Target, a lasso peptide biosynthesis PqqD family chaperone from Amycolatopsis halotolerans: MATANDCVRAEKRELTLALQLSDHVTMTSVDDSVVLLDERKGRYWQLNSTAAGILRELVAGSRPEDLRDRLAAASGADRDTVERDMRDFVRQLQSAGLISGR

Starting minibinder, 93 residues: QFNYFFDQSEGFIEVYDLNRENAAKAWQMAEKRFLKTASPEFEEAFEQIRERFFSILEDADEDEELSEEEREELVELLRIALEMIQEISEEQQ

Here is the predicted structure of the unmutated complex.
């Protein structure tokens, strides 16, 4: 049986393919960046171009594994490092209540 | 550029509470984007939102915290402005 962490991670990657902003969050594209406004907390996030690009792709339904591989190839960065940073980014957005997998 | 994102823990996300200190900056962020849409038919509506936004900020004491109602109204005005910008951008493709 897979560990709880492995199951949660696998489900998050599948749910990230169907990633959606939470109902109280407005996303606005500003040039090559993104602004997320959390209406309930009265707080906004400004994402730089790299983070904005990742979020846009995941919301559009790109598979995390495919995006990881493209980012690694484009940057020359280690694939496991890219995957870890992407996972941490998604976790930060989830912890802040900005995205949901359903 | 890309390595910069993955090598810095806080460099890719900047977080701001919409409070008295940051409200003008938040509006400037929205206004900069609106100006890029070059949409004269929406200028009057955008300006009306701006006027209301700044009227709430014009209390006398700059050290005073916003009331819950004032903060909620600023958030709603900013949301309306950002949604207007997004709708214009989607129409322009």

The site centres on an exposed strand edge, target Gly42 to Asn48, which pairs with the binder's strand through backbone hydrogen bonds. On one side, the binder's N-terminal loop meets target helices bearing Thr50, Ile54, Asp85 and Phe89. On the other, binder helices 1 and 3 cover the target's sheet at Thr28, Val30, Val35, Leu37 and Tyr44. All structures and binding effects here are computed, not measured.

## Candidate 1: V15Q+L18Y

Once V15Q+L18Y is introduced into the starting design, the predicted interaction weakens sharply. Binder Val15 originally rests against target Arg43 and Trp45, while binder Leu18 bonds to the backbone of target Gly42. Polar glutamine may suit the tryptophan poorly, but the variant cannot be placed reliably enough to tell.

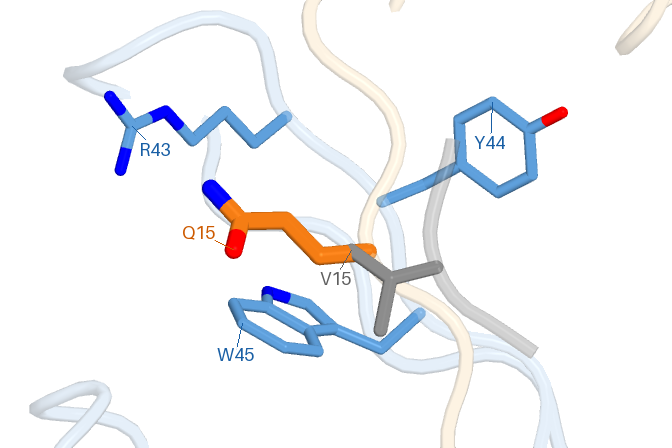
V15Q is shown with the old side chain gray, the new one orange, and target Arg43, Tyr44 and Trp45 blue. In every panel, a dashed line is a polar contact in that particular model; a bond that most other predictions lack is treated as absent in the text.

## Candidate 2: E14Y+R33I+R71K

E14Y+R33I+R71K is predicted to be unfavorable for binding. Binder Tyr14 adds packing against target Gln46, and binder Ile33 spreads from target Val30 to Ser33 and Val35. However, binder Lys71 lacks arginine's hydrogen bonds to target Lys41 and Gly42, and binder Phe12 leaves target Ala51 and Phe89. Together, the losses may outweigh the gains.

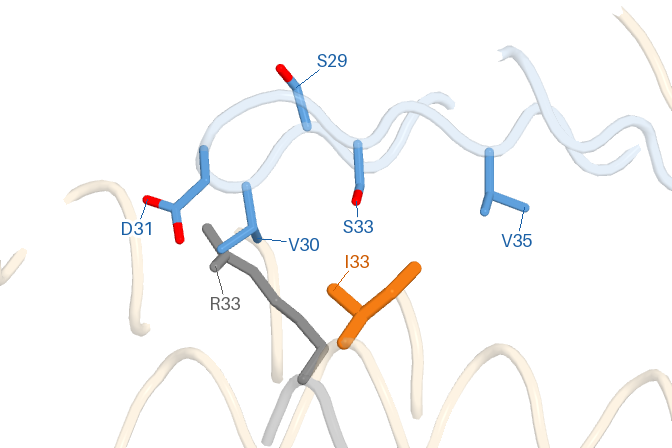
R33I is shown near target Val30, Ser33 and Val35.

## Candidate 3: N22R+Q86L

Introducing N22R+Q86L greatly lowers predicted affinity, and no dependable pose emerges. Binder Asn22 only grazes target Tyr44, whereas Gln86, in binder helix 3, hydrogen-bonds to the backbone of target Ser29. A leucine side chain cannot make that bond, which may contribute.

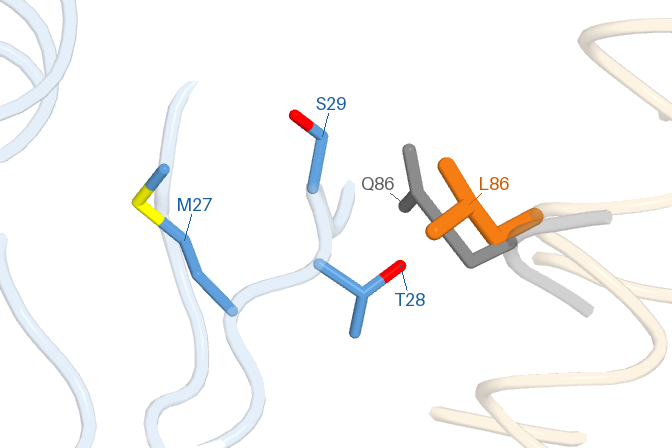
Q86L is shown beside target Met27, Thr28 and Ser29.

## Candidate 4: F12M+E14G

F12M+E14G pushes modelled binding steeply downward. Binder residue 12 loses its packing on target Ala51 and Phe89, and the two mutated positions lose their backbone bonds to target Asn48 and Gln46. Flexible glycine is a poor strand former and may loosen the pairing.

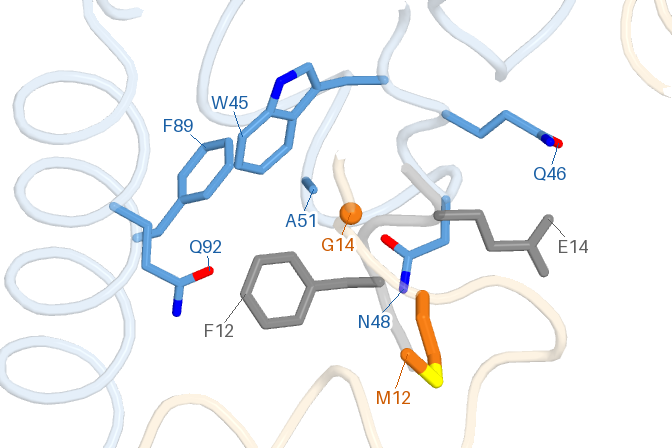
F12M+E14G is shown with target Gln46, Asn48, Ala51 and Phe89.

## Candidate 5: F2L+N22H+R71K

Against the current lead, still the starting design, F2L+N22H+R71K is predicted to bind far worse. Of these binder residues, only Arg71 starts with firm contacts, to target Lys41 and Gly42. The variant's placement is uncertain, leaving the drop unexplained.

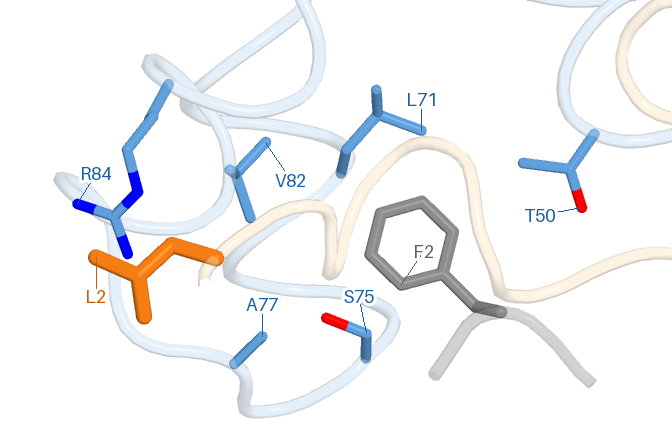
F2L, overlaid on the earlier design's pose, is shown near target Thr50, Leu71 and Val82.

## Candidate 6: F12A+W27F+R71H

Once F12A+W27F+R71H is introduced, the predicted interaction strengthens, making this the current lead. Binder Ala12 keeps the backbone bond to target Asn48 but gives up the ring's packing. Binder His71 only brushes target Lys41 and Gly42, and binder residue 27 has no lasting contact either way.

Elsewhere, binder Tyr4 and Tyr16 gain packing on target Asp85 and Gln46 respectively, perhaps compensating. No single mutation can be credited, but the binder's Phe12 and Arg71 both appear replaceable.

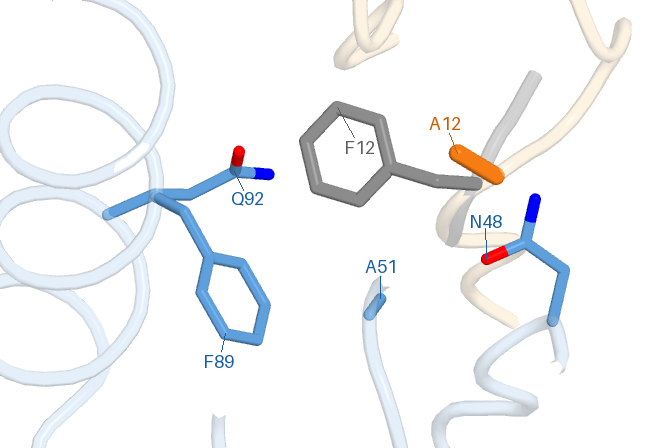
F12A is shown with target Asn48, Ala51, Phe89 and Gln92.

## Candidate 7: L18Q+L82Q

L18Q+L82Q is computed to be strongly unfavorable, with no reliable pose. In the current lead, binder Leu18 bonds to target Gly42, and binder Leu82 lies against target Thr28 and Leu37. A polar amide probably fits that largely nonpolar patch badly, though either mutation could be responsible.

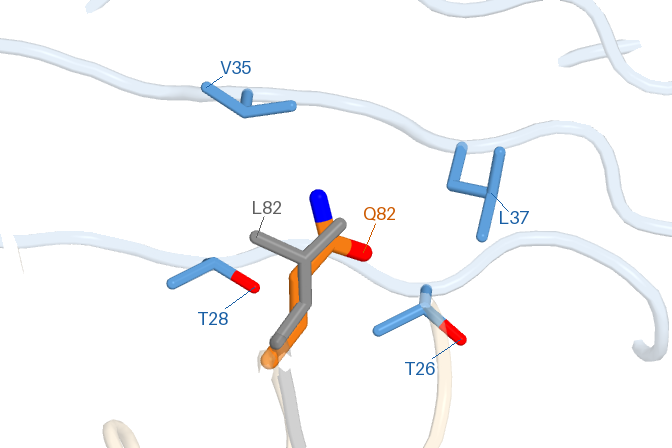
L82Q, overlaid on the earlier design's pose, is shown with target Thr28, Val35 and Leu37.

## Candidate 8: F6N+L82I+Q86T

Introducing F6N+L82I+Q86T lowers predicted affinity substantially. Binder Ile82 still meets target Thr28 and Leu37, but the shorter binder Thr86 loses the bond to target Ser29. In the binder's loop, Asn6 gives up phenylalanine's packing on target Thr50 and Ser75. Both flanks of the interface seem to loosen.

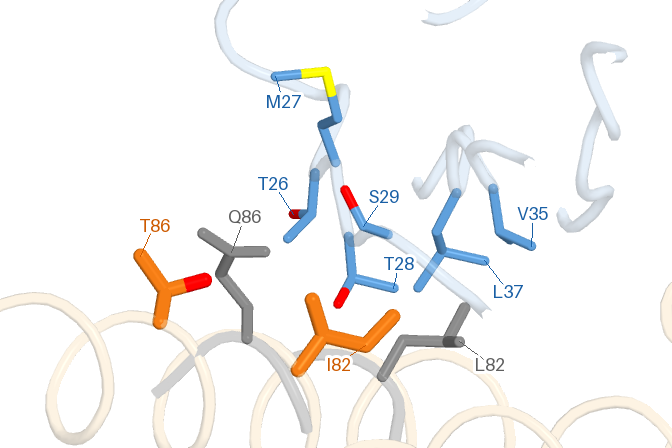
L82I+Q86T is shown against target Met27, Thr28, Ser29 and Leu37.

## Candidate 9: Y4V+S9F+E83R

Y4V+S9F+E83R pushes predicted binding downward. Binder Val4 loses tyrosine's contacts with target Asp85 and Phe89. Binder Phe9 trades a hydrogen bond to target Asn48 for packing on Thr50, and binder Arg83 touches target Thr26 without glutamate's hydrogen bond. The new packing apparently cannot cover these losses.

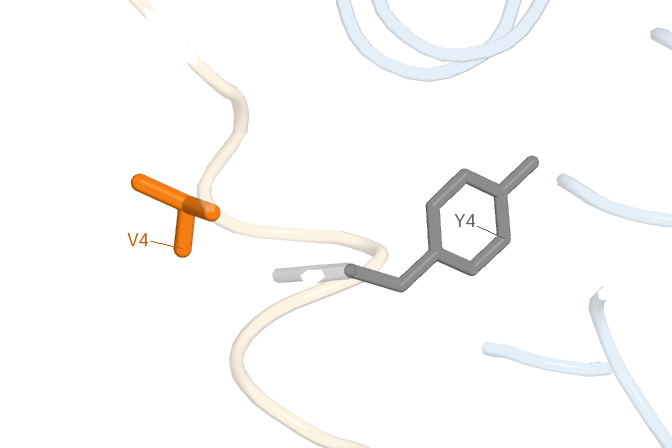
Y4V is shown with the old binder overlaid on the new pose and no target residue close enough to draw.

## Candidate 10: Y16I+R33F

Compared with the current lead, Y16I+R33F is predicted to bind better, and it takes over. Binder Ile16 keeps the backbone bond and packing with target Tyr44 but releases target Gln46. From binder helix 1, Phe33 now reaches that glutamine as well as target Val30, Ser33 and Val35. A broad nonpolar ring plausibly suits this surface despite losing arginine's hydrogen bond to the serine, though the two mutations may act together.

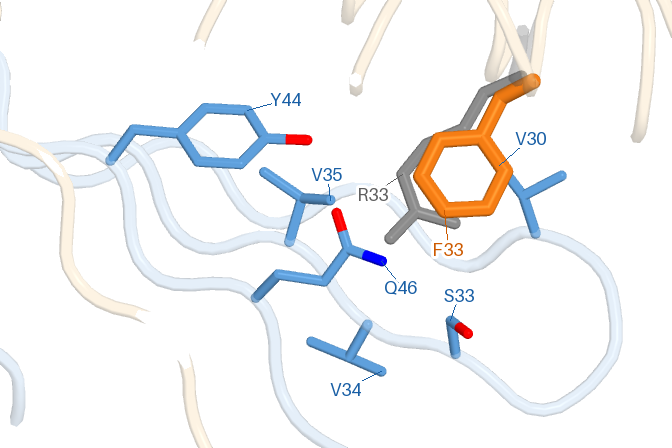
R33F is shown with target Val30, Ser33, Val35 and Gln46.

## Candidate 11: F2V+K36R

Once F2V+K36R is introduced, the predicted interaction persists essentially unaltered, so the current lead stays. Binder Arg36 preserves lysine's salt bridge to target Asp31. Binder Val2 loses phenylalanine's packing around target Thr50, Ile54 and Val82, suggesting that this terminal contact is dispensable.

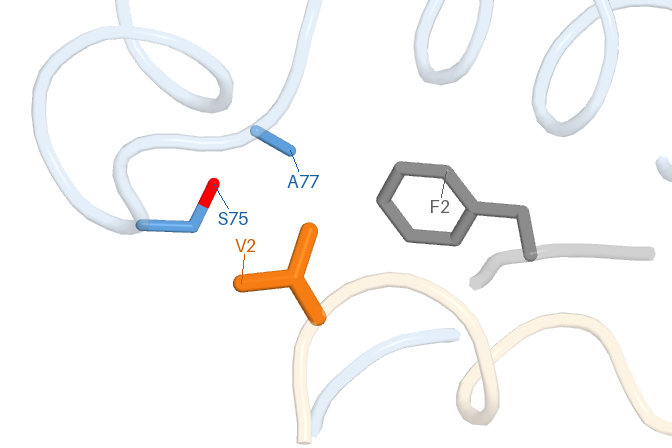
F2V is shown near target Ser75 and Ala77, with the old binder overlaid on the new pose.

## Candidate 12: F2S+V15A+Q86R

F2S+V15A+Q86R is modelled as unfavorable. Binder Ser2 lets go of the target's helices, binder Ala15 keeps target Trp45 but loses Arg43, and binder Arg86 forfeits the bond to target Ser29. Since candidate 11 tolerates losing binder Phe2, the other two mutations are likelier causes.

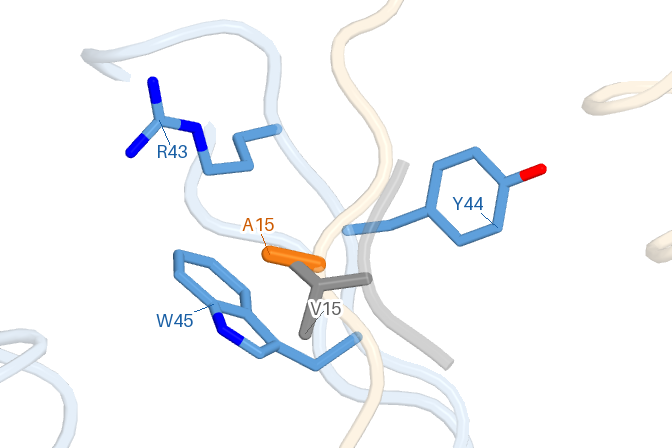
V15A is shown beside target Arg43, Tyr44 and Trp45.

## Candidate 13: I85V+Q86E

Introducing I85V+Q86E sharply lowers expected affinity. Binder residue 85 shifts from target Val30 to Thr28, and binder Phe33 loses target Ser33 and Gln46. Binder Glu86 retains the bond to target Ser29, so that bond alone is not enough. Partly burying a charge may be costly, but the contacts do not clearly explain so large a drop.

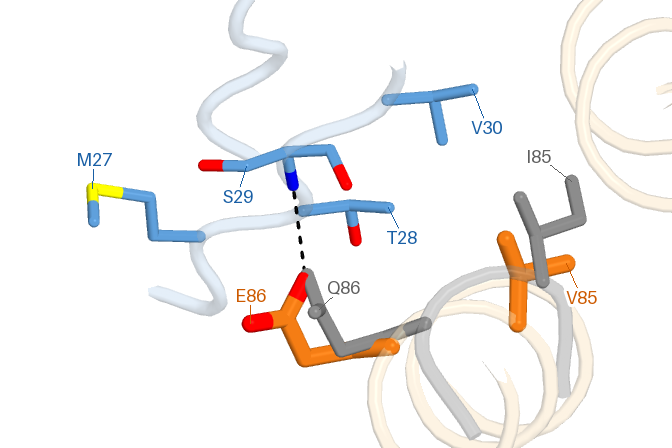
I85V+Q86E is shown with target Thr28, Ser29 and Val30.

## Candidate 14: F6N+I16F

F6N+I16F pushes computed binding downward. Binder Asn6 loses the ring's contact with target Phe89. Binder Phe16 keeps target Tyr44 and gains Gln46, but binder Phe33 leaves that glutamine, so the rings may compete. F6N also features in candidate 8, hinting that the loop needs nonpolar bulk here.

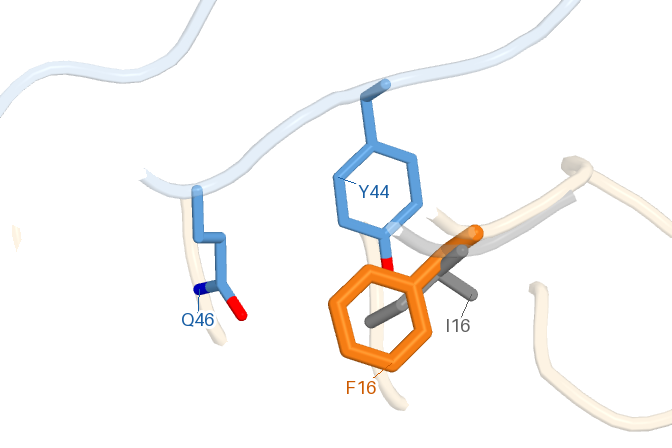
I16F is shown beside target Tyr44 and Gln46.

## Candidate 15: M29R+L78M

The M29R+L78M variant is predicted to bind better than the current lead and replaces it. Binder Arg29 stays on target Tyr44 but leaves Gln46, while binder Met78 covers target Leu37 and Tyr44 just as leucine does. Farther away, binder Phe5 moves from target Ala51 to Ala77 and Val82. The mutated residues' own contacts do not explain the gain.

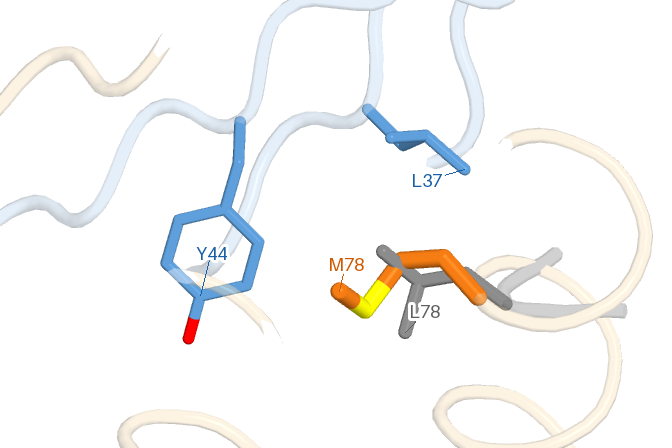
L78M is shown against target Leu37 and Tyr44.

## Candidate 16: F6W+L18F+L82A

Once F6W+L18F+L82A is introduced, the predicted interaction weakens severely, leaving no trustworthy pose. In the current lead, binder Phe6 sits among target Thr50, Ile54, Asp85 and Phe89, and binder Leu18 against target Gly42. Larger side chains may crowd both spots, while alanine probably cannot fill the place of binder Leu82 on target Thr28, Val35, Leu37 and Tyr44.

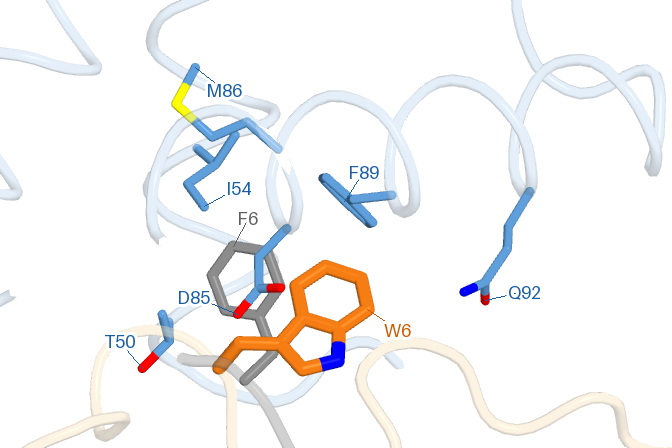
F6W is shown among target Thr50, Ile54, Asp85 and Phe89.

## Candidate 17: I13V+F33L

I13V+F33L has essentially no predicted effect and is not kept. Binder Val13 preserves isoleucine's packing on target Trp45, Leu47 and Phe89. Binder Leu33 retains only target Val35, and binder Arg79 loses its salt bridge to target Glu39. New hydrogen bonds to target Tyr44 and Ser33 may compensate.

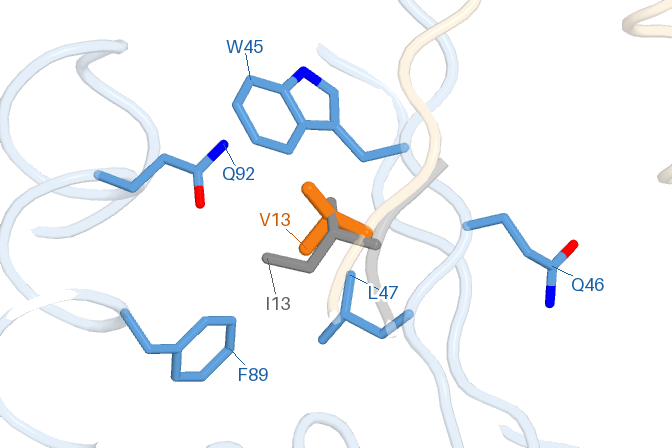
I13V is shown with target Trp45, Leu47 and Phe89.

## Final design

The best design is candidate 15, carrying F12A+Y16I+W27F+M29R+R33F+R71H+L78M. It is predicted to bind far better than the start, with a confidently modelled interface.

Final sequence: QFNYFFDQSEGAIEVIDLNRENAAKAFQRAEKFFLKTASPEFEEAFEQIRERFFSILEDADEDEELSEEEHEELVELMRIALEMIQEISEEQQ

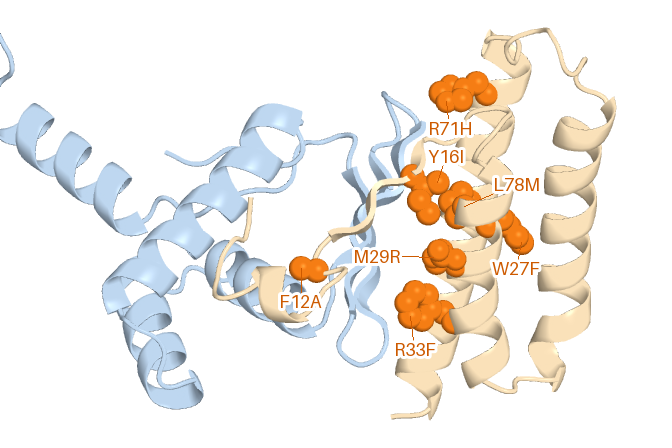
The final complex is shown with the target pale blue, the binder pale orange and the mutated side chains as orange spheres.

## What the target wants

The predictions favor a binder strand whose residues 12, 14, 16 and 18 bond to the backbone of target Asn48, Gln46, Tyr44 and Gly42. Along it, alanine suffices at 12, isoleucine or valine fits at 13, and Val15, Ile16 and Leu18 supply nonpolar packing.

Over the target's sheet, they favor nonpolar binder side chains: Met78, Leu82, Ile85 and phenylalanine or leucine at 33, with neutral Gln86 reaching the backbone of target Ser29. Binder Phe5 and Phe6 cover the target's helices, and binder Asp17 pairs with target Arg43.

Because mutations always come in groups, the warnings are inferences. The predictions argue against glycine in the binder's strand, a smaller or polar residue at 15, and asparagine or tryptophan at 6. Above all, they favor keeping binder Leu18, Leu82 and Gln86, since every candidate replacing one of them is predicted to bind more weakly.